# Mutating an antibody Fv against the ribonuclease VapC

The target is the ribonuclease VapC from Hyphomicrobiales, or possibly one domain of it: MTISILVDTNILIDLVAVKAEPAHREWSSRLLLDSAEAGRLVVNTVVWAEATQDYRDEARLRTVLSPLAIAEEDLPFAAAFPAGQAYRLYREREGKRDRTLPDFLIGAHALVAGHRLLTRDGRRYRTYFPALDVIDPESHP

The starting binder is an antibody Fv, made of heavy and light variable domains: VH: EVQLVESGGGLVQPGGSLRLSCAASGFTFSSYRMNWVRQAPGKGLEWVSWIYYSNDDPYYADSVKGRFTISRDNAKNSLSLQMNSLRDEDTAVYYCARLRRFGRYIALDVWGQGTTVTVSS VL: DIQMTQSPSSVSASVGDRVTITCRASQGIQKRLAWYQQKPGKAPKFLIYAAQSQASGVPSRFSGSGSGTDFTLTISSLQPEDFATYYCLQLFLSRLTFGGGTKVEIK

Here is the predicted structure of the unmutated complex.
């Protein structure tokens, strides 16, 4: 069976951003490369939009990432309702602190599509999506 | 042999406190998420709380939030539930349960025998 | 929270009968559903994960099916030891929720 891994925004930013924190870049690069060897890497529309803020040339970015053979996958409609429900639970638990709905769309996508999720910040995903297999610094130091 | 054994149940008055314990053996405790599930007399199963691999990630049913605290001691292979401000509706058998991953899926695969909490005035 | 509605709440059956228990989720749960058996005074016993996959040591007469929102547990030929209460559990979204249970009784 092919392992598929959805890559969260913070992982890509750690890899490609000029001013990424060295410890974050080291961890994210190592797990990203390990994941690429273990299976298929995936990004979705939300991750791509968030990760490309600092790039003006999409073709150049694709060239930089091409060794990883990252597959692009649309956000499925089936992820929408679970994402909305997780966001509601988050707001109830966190006392209306602002977190963006896009994070919950990323988590819900991985859950419904059966991807593992590679992220530096796994707590909120694990809290609201109990079946989601999260690869983060706590589970993979 | 994988085994979970609950203890600490008893009779307590409303407003009182109890601390439940669950002793784990036969598996690497620190690698598994753990849960408490309860069952009131004559009623169905109700999930109470879960905790990840450390004490940083507890989560609770609304009915117990703010009153119950789940914790684990990985050095002692022990799960705990501190129950404060107990109410009549907290009367139940309390089960400790291990959560196991099966690929994209999970389940509560191992259960203890339960410990009984009775809250009675 | 995701609501899990089990039906029937009870069923009277004889040894050898086929028994079907249903569980309906208030939203799609992508087969993140488990089934449990519980006898009076005992802890629940793990039967099925992923809606259809048998736990180790579970007799072949127990089968699960379904996807999306509608799930069934079937006992193909009821045995004396199968008189018990059966619960479904969703594990798709926090907080974990059980169905209300289905009691299988001697007719």
């Amino acid at each position: 069976m092919t392992i598929s891994i959805l890559v969260d925004t913070n992982i890509l930013i750690d890899l490609v951003a000029v001013k990424a924190e060295p410890a974050h870049r080291e961890w994210s690069s190592r797990l990203l490369l390990d994941s690429a060897e273990a299976g298929r890497l995936v990004v979705n529309t939300v991750v791509w939009a968030e990760a490309t803020q600092d790039y003006r040339d999409e073709a150049r970015l694709r060239t930089v990432l091409s060794p990883l053979a990252i597959a692009e996958e649309d956000l499925p409609f089936a992820a929408a309702f679970p994402a909305g429900q997780a966001y509601r639970l988050y707001r109830e638990r966190e006392g209306k602190r602002d977190r963006t709905l896009p994070d919950f769309l990323i988590g819900a996508h991985a859950l419904v599509a059966g991807h593992r999720l590679l992220t530096r910040d796994g707590r909120r995903y694990r809290t609201y999506f109990p079946a989601l297999d999260v690869i983060d610094p706590e589970s993979h130091p | 042999e994988v085994q979970l054994v609950e203890s600490g149940g008893g009779l307590v008055q409303p407003g009182g406190s109890l601390r439940l314990s669950c002793a784990a053996s036969g598996f690497t405790f620190s690698s598994y998420r753990m849960n408490w599930v309860r069952q009131a007399p004559g009623k169905g199963l109700e999930w109470v709380s879960w905790i990840y691999y450390s004490n940083d990630d507890p989560y609770y049913a609304d009915s117990v939030k703010g009153r119950f605290t789940i914790s684990r001691d990985n050095a002692k292979n022990s799960l705990s539930l501190q129950m404060n401000s107990l109410r009549d509706e907290d009367t139940a058998v309390y089960y400790c349960a291990r959560l196991r991953r099966f690929g994209r899926y999970i389940a509560l695969d191992v259960w203890g025998q339960g410990t009984t909490v009775t809250v009675s005035s | 929270d995701i609501q899990m509605t089990q039906s029937p709440s009870s069923v009277s059956a004889s040894v050898g009968d086929r028994v079907t228990i249903t569980c309906r989720a208030s939203q799609g749960i992508q087969k993140r559903l488990a089934w449990y058996q519980q006898k009076p005074g005992k802890a629940p016993k793990f039967l099925i994960y992923a809606a259809q996959s048998q736990a180790s040591g579970v007799p072949s007469r127990f089968s699960g099916s379904g996807s999306g929102t509608d799930f069934t547990l079937t006992i193909s030929s009821l045995q004396p030891e199968d008189f018990a209460t059966y619960y479904c559990l969703q594990l798709f979204l926090s907080r974990l929720t059980f169905g209300g249970g289905t009691k299988v009784e001697i007719k």

## The site

Binder residues carry the prefix H: or L: for their chain, and target residues have none. Numbering is sequential along each chain and follows no antibody scheme.

The light chain meets a largely hydrophobic surface that includes F81, P82, L111 and V112. The second heavy-chain binding loop, CDR-H2, faces the basic residues R93, R123 and R126, with the acidic E138 nearby. Both chains reach the stretch from T127 to D133, which offers backbone groups for hydrogen bonding.

All structures and changes in binding described here are computed, and none has been checked by experiment. Each round is compared with the current lead, which at first is the starting design.

## Round 1: H:D57→N + H:R100→K

This pair is predicted to bind far worse and is dropped. In the current lead, H:D57 forms a salt bridge with R123, although it also lies near the like-charged E138. H:R100, in CDR-H3, has no stable target contact.

The variant cannot be placed reliably on VapC. Neutralizing an acid beside a basic patch is a plausible cause, but the effects of the two mutations cannot be separated.

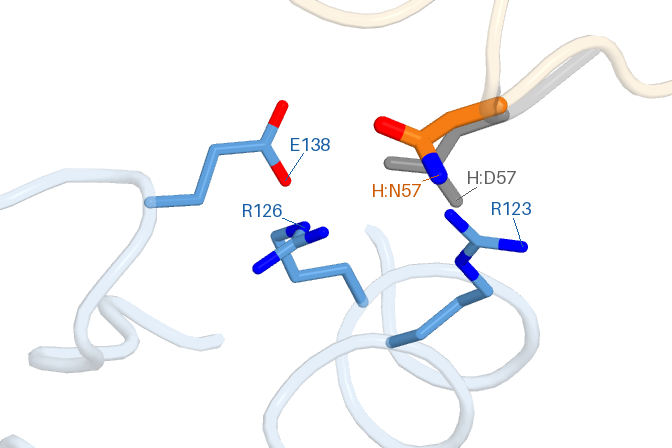
H:D57→N laid onto the earlier design's pose, with the old side chain gray, the new one orange, and target residues R123, R126 and E138 blue. Each close-up shows one of several predicted models, with close polar atoms joined by dashes; the discussion ignores those that don't recur across predictions.

## Round 2: L:Q27→G

Predicted binding is sharply reduced, so the glutamine stays. L:Q27, in CDR-L1, rests against F81, whereas the glycine variant has no dependable binding geometry. Glycine removes the side chain and makes the backbone more flexible, and either effect could contribute.

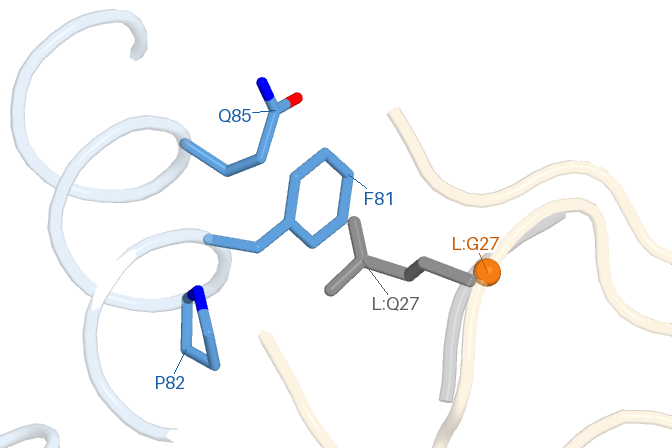
L:Q27→G with target residues F81, P82 and Q85.

## Round 3: H:Y59→W

Tryptophan here is predicted to be severely damaging and is rejected. H:Y59, in CDR-H2, lies against R93 and T127, but the variant's model is too uncertain to show what replaces those contacts. The larger double ring may not fit a space that suits tyrosine.

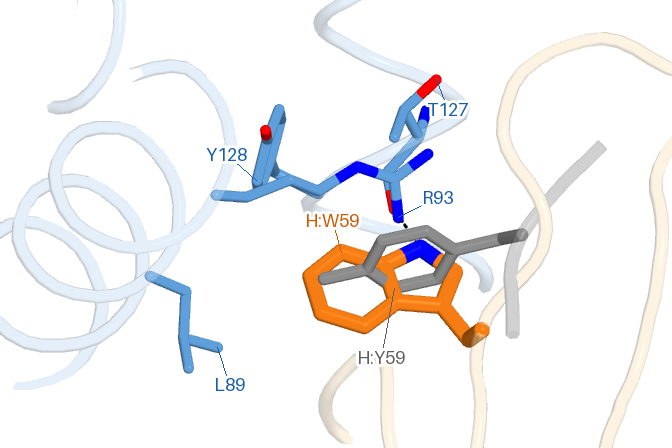
H:Y59→W with target residues L89, R93, T127 and Y128.

## Round 4: L:L93→F

Predicted binding is essentially unchanged, and the current lead keeps leucine. L:L93, in CDR-L3, contacts F129, and phenylalanine extends that reach to Q85, A86 and L89. L:Q30 also gains a hydrogen bond to the V112 backbone.

Against this, L:S94 loses its hydrogen bond to the T127 backbone and L:R95 its salt bridge with E92. The gains and losses may cancel, so extra packing should be weighed together with its effect on neighbours.

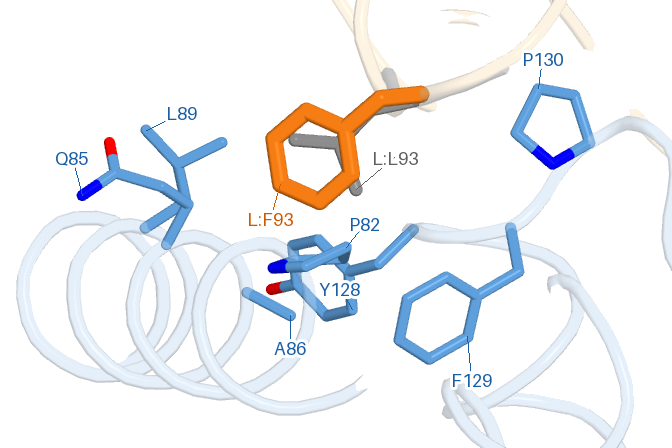
L:L93→F with target residues including Q85, A86, L89 and F129.

## Round 5: L:F92→G + L:L93→S

The double mutant is predicted to bind much more weakly and is discarded. In the current lead, L:F92 sits against P82, L111 and V112 while L:L93 meets F129. No trustworthy arrangement emerges for the variant.

Glycine and serine strip this part of CDR-L3 of its nonpolar bulk, probably leaving the hydrophobic patch without a partner. How much each mutation contributes is unknown.

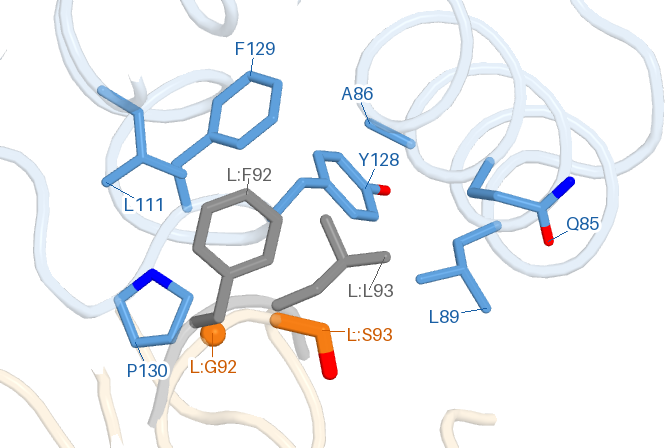
L:F92→G + L:L93→S laid onto the earlier design's pose, with target residues including L89, L111, Y128 and F129.

## Round 6: H:Y53→L

This variant is predicted to bind better and becomes the current lead. Tyrosine and leucine both only graze E138 from this CDR-H2 position, so direct contact explains little.

The difference appears next door, where H:Y52 gains a hydrogen bond to R126 and settles against E138. Removing the adjacent aromatic ring may give H:Y52 more freedom to fit the target.

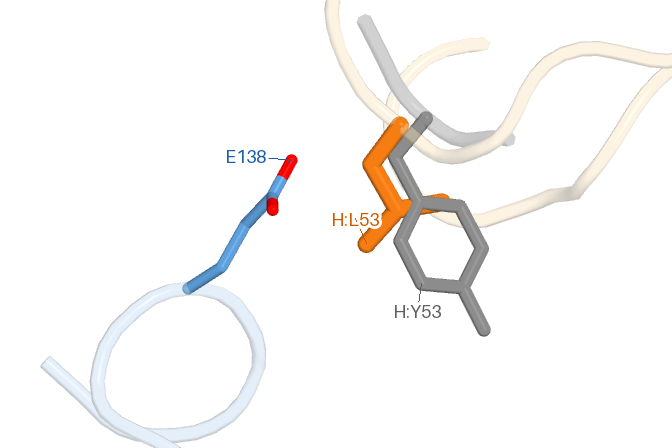
H:Y53→L with target residue E138.

## Round 7: L:R32→H

Predicted binding is improved, and the mutation joins H:Y53→L in the current lead. L:R32, in CDR-L1, hydrogen bonds to the L111 backbone and lies against L111 and A131. Histidine hardly reaches either residue.

Meanwhile, H:R104 gains a hydrogen bond to the L111 backbone, and L:Q30 gains one to that of V112. One reading is that the long arginine occupies space that other binder residues can use to better effect.

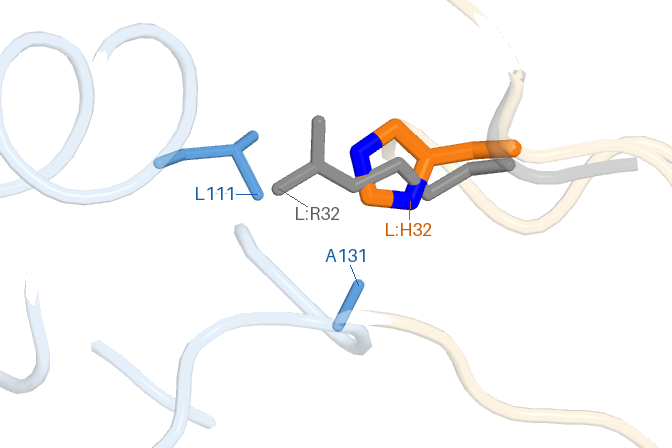
L:R32→H with target residues L111 and A131.

## Round 8: H:W50→E + H:R101→M

Together these mutations are predicted to be highly damaging, and neither is kept. H:W50, in CDR-H2, covers R126, T127 and P130, whereas glutamate makes no lasting contact. In CDR-H3, methionine preserves the packing of H:R101 against D133 but loses its hydrogen bonds to the backbone of A131 and L132.

Methionine offers length but none of arginine's side-chain donors. The penalty could come from that, from the missing aromatic surface, or from both.

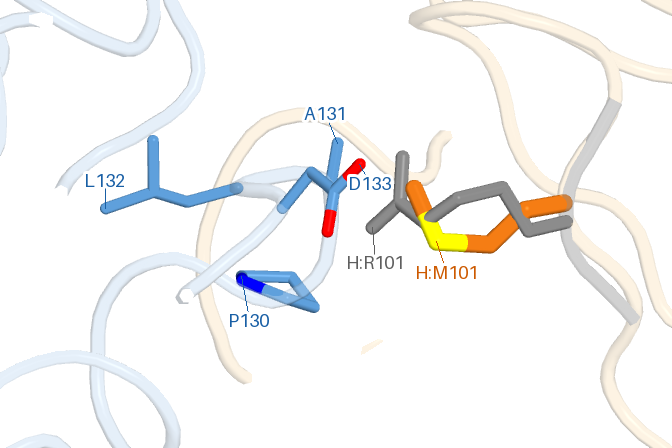
H:R101→M with target residues P130, A131, L132 and D133.

## Round 9: L:Q54→L

The mutation is predicted to be tolerated, with no clear gain, and is not carried forward. Neither glutamine nor leucine engages the target steadily from this CDR-L2 position, which probably explains why polarity matters so little here.

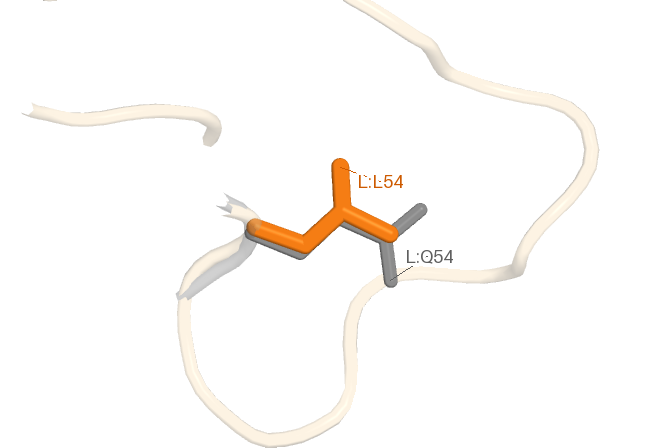
L:Q54→L, with no target residue close enough to be drawn.

## Round 10: H:D57→E + L:R95→P

The pair is predicted to bind more tightly, and both mutations enter the current lead. Going into this round, H:D57 simply rests against R123. Glutamate, longer by a methylene group, keeps that contact and forms a salt bridge with R126. In CDR-L3, proline gives up the salt bridge between L:R95 and E92 and only brushes L89.

The heavy-chain framework now engages R93, through a hydrogen bond from the H:Y60 backbone, a salt bridge from H:D62, and a hydrogen bond from H:K65 to the R93 backbone. In exchange, H:R33 loses its hydrogen bond to the P130 backbone, H:Y52 its hydrogen bond to R126, and H:D56 its packing against R123.

Glutamate's reach may help, as may a CDR-L3 stiffened by proline. Neither mutation is tested alone, so the credit belongs to the pair.

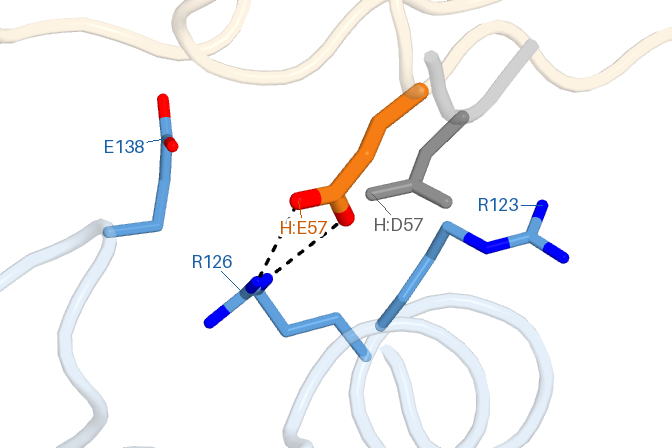
H:D57→E with target residues R123, R126 and E138.

## Round 11: H:Y52→R

With arginine here, the Fv is predicted to bind worse, so tyrosine remains. H:Y52 lies against both R126 and E138. Arginine forms a salt bridge with E138 and still contacts R126, but that puts like charges side by side.

H:R33 regains its hydrogen bond to the P130 backbone. However, the salt bridges from H:E57 to R126 and from H:R101 to D133 disappear, as does the hydrogen bond from H:K65 to R93. The new charge pair seems not to repay the disturbance around it.

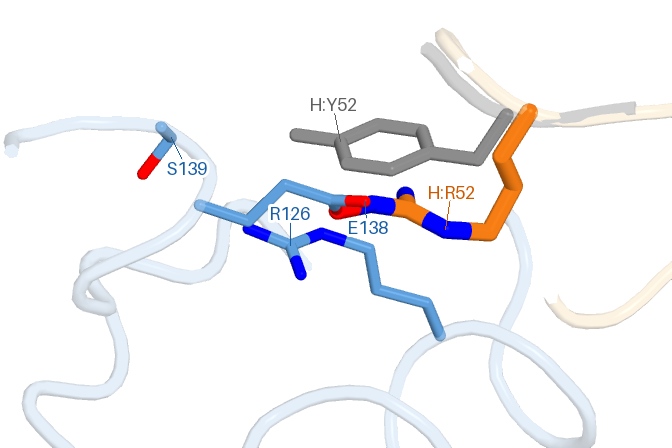
H:Y52→R with target residues R126, E138 and S139.

## Round 12: H:S54→Y

Predicted binding stays about the same, and the current lead stands. H:S54, in CDR-H2, scarcely meets E138. Tyrosine leans against it, but H:Y52 loses its own contact there, which suggests a simple exchange of partners. H:D56 gains a hydrogen bond from its backbone to R123, perhaps offset by its new proximity to the like-charged E138.

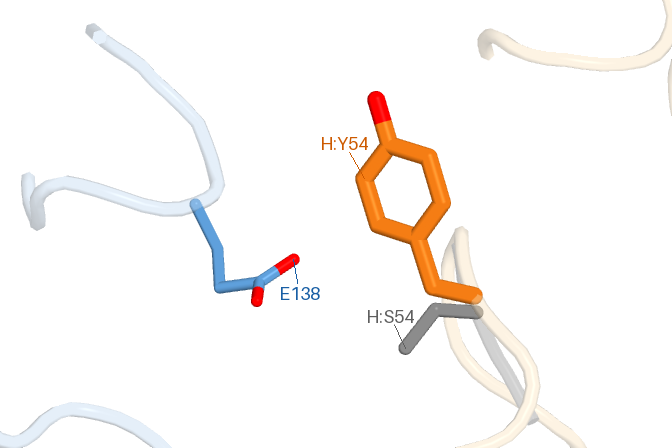
H:S54→Y with target residue E138.

## Round 13: H:I106→V

Valine is predicted to be tolerated without benefit, so isoleucine is retained. H:I106, in CDR-H3, contacts P130 and A131, while the shorter valine reaches only A131. H:R33 also comes near the like-charged R126. The position apparently allows modest trimming, perhaps because other binder residues also cover P130.

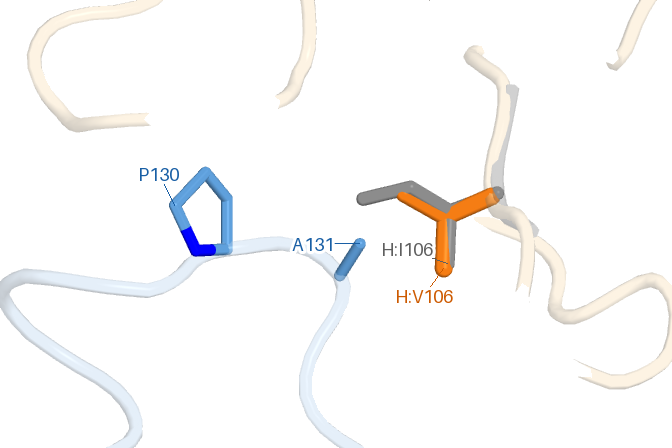
H:I106→V with target residues P130 and A131.

## Round 14: H:R104→H

This variant is predicted to bind about as well as the current lead and does not replace it. H:R104, in CDR-H3, hydrogen bonds to the backbone of L111 and V112 and rests on G114. Histidine stays against G114 and bonds to that residue's backbone instead, while L:H32 closes in on A131. One backbone partner appears able to stand in for others along this stretch.

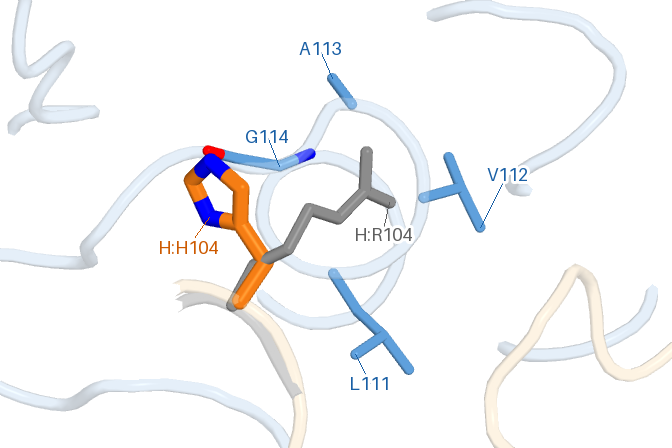
H:R104→H with target residues L111, V112, A113 and G114.

## Round 15: H:L53→R

The swap leaves predicted binding roughly unchanged, and leucine stays. Where leucine skims E138, arginine lies against S139. Since such different side chains fare alike, the predicted gain in round 6 more likely reflects the removal of tyrosine than a particular need for leucine.

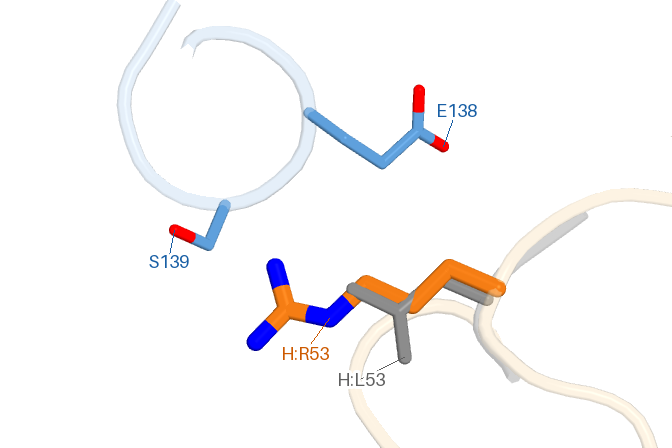
H:L53→R with target residues E138 and S139.

## Round 16: H:Y52→L

Predicted binding is reduced, and the mutation is set aside. Leucine keeps tyrosine's contact with R126 but trades E138 for R123. As in round 11, H:R33 recovers its hydrogen bond to the P130 backbone while H:E57 loses its salt bridge with R126.

Leucine is uncharged, so repulsion cannot explain both results. A shared explanation is that the tyrosine ring helps hold R126 where H:E57 can reach it.

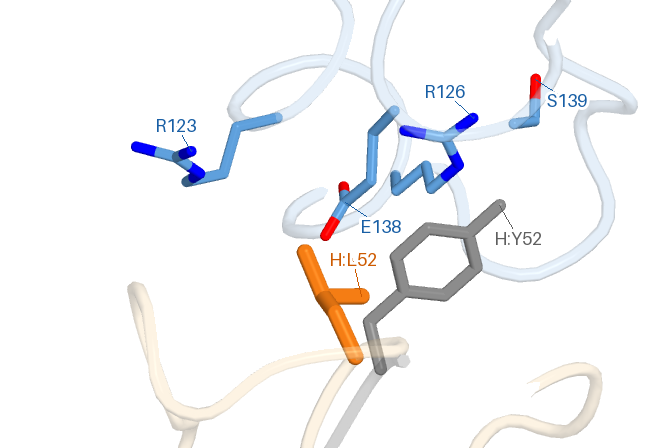
H:Y52→L with target residues R123, R126, E138 and S139.

## Round 17: L:L91→N

Asparagine is predicted to be about neutral and is not adopted. Both side chains make only glancing contact with P130 and A131. This CDR-L3 position seems to contribute little directly, even though its neighbours are closely engaged.

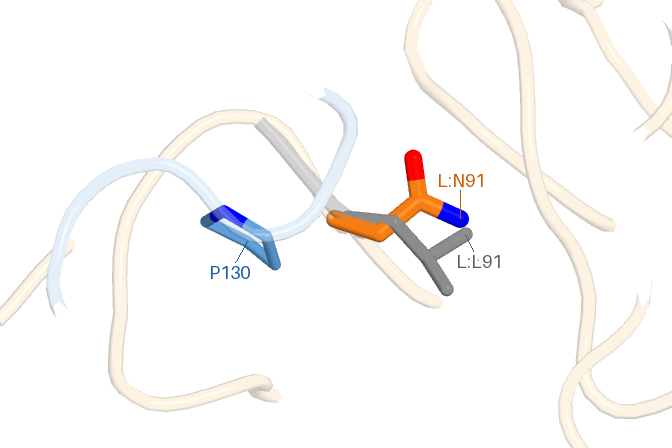
L:L91→N with target residue P130.

## The final design

The best design overall is the current lead from round 10: VH: EVQLVESGGGLVQPGGSLRLSCAASGFTFSSYRMNWVRQAPGKGLEWVSWIYLSNDEPYYADSVKGRFTISRDNAKNSLSLQMNSLRDEDTAVYYCARLRRFGRYIALDVWGQGTTVTVSS VL: DIQMTQSPSSVSASVGDRVTITCRASQGIQKHLAWYQQKPGKAPKFLIYAAQSQASGVPSRFSGSGSGTDFTLTISSLQPEDFATYYCLQLFLSPLTFGGGTKVEIK

It carries H:Y53→L + H:D57→E + L:R32→H + L:R95→P. It is predicted to bind far better than the starting design, and its interface is modelled with confidence.

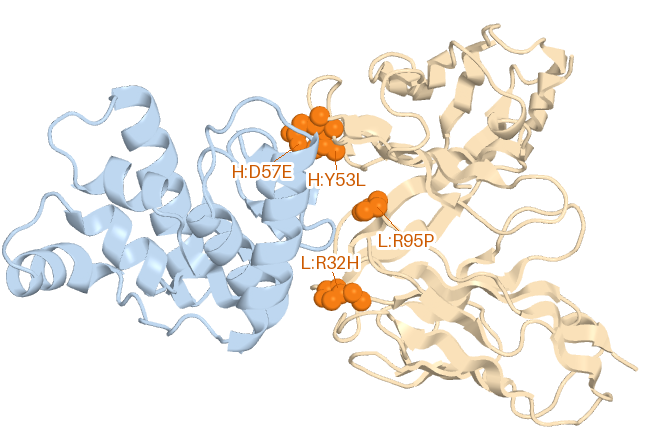
The whole final complex, with the target pale blue, the binder pale orange, and the side chains that differ from the start shown as orange spheres.

## What this target wants from a binder

At the basic patch, the predictions favor aromatic residues alongside acids. H:Y52 lies against R126, H:Y59 against R93 and T127, and H:W50 against T127 and P130. H:E57, favored in combination with L:P95, pairs with R126, and the framework residue H:D62 pairs with R93.

On the hydrophobic surface, they favor substantial nonpolar side chains, with phenylalanine at L:92 and leucine or phenylalanine at L:93, while L:Q27 covers F81. The target's exposed backbone is met by hydrogen-bonding residues: H:R101, L:Q30, L:S94, and arginine or histidine at H:104. Histidine is preferred to arginine at L:32, and leucine or arginine to tyrosine at H:53. Positions H:54, H:106, L:54 and L:91 accept the alternatives tried.

The predictions argue against arginine or leucine at H:52, tryptophan at H:59 and glycine at L:27. On the evidence of paired mutations only, they also discourage neutralizing H:57, stripping the bulk from L:92 and L:93, and giving up the H:W50 ring together with the hydrogen bonds of H:R101.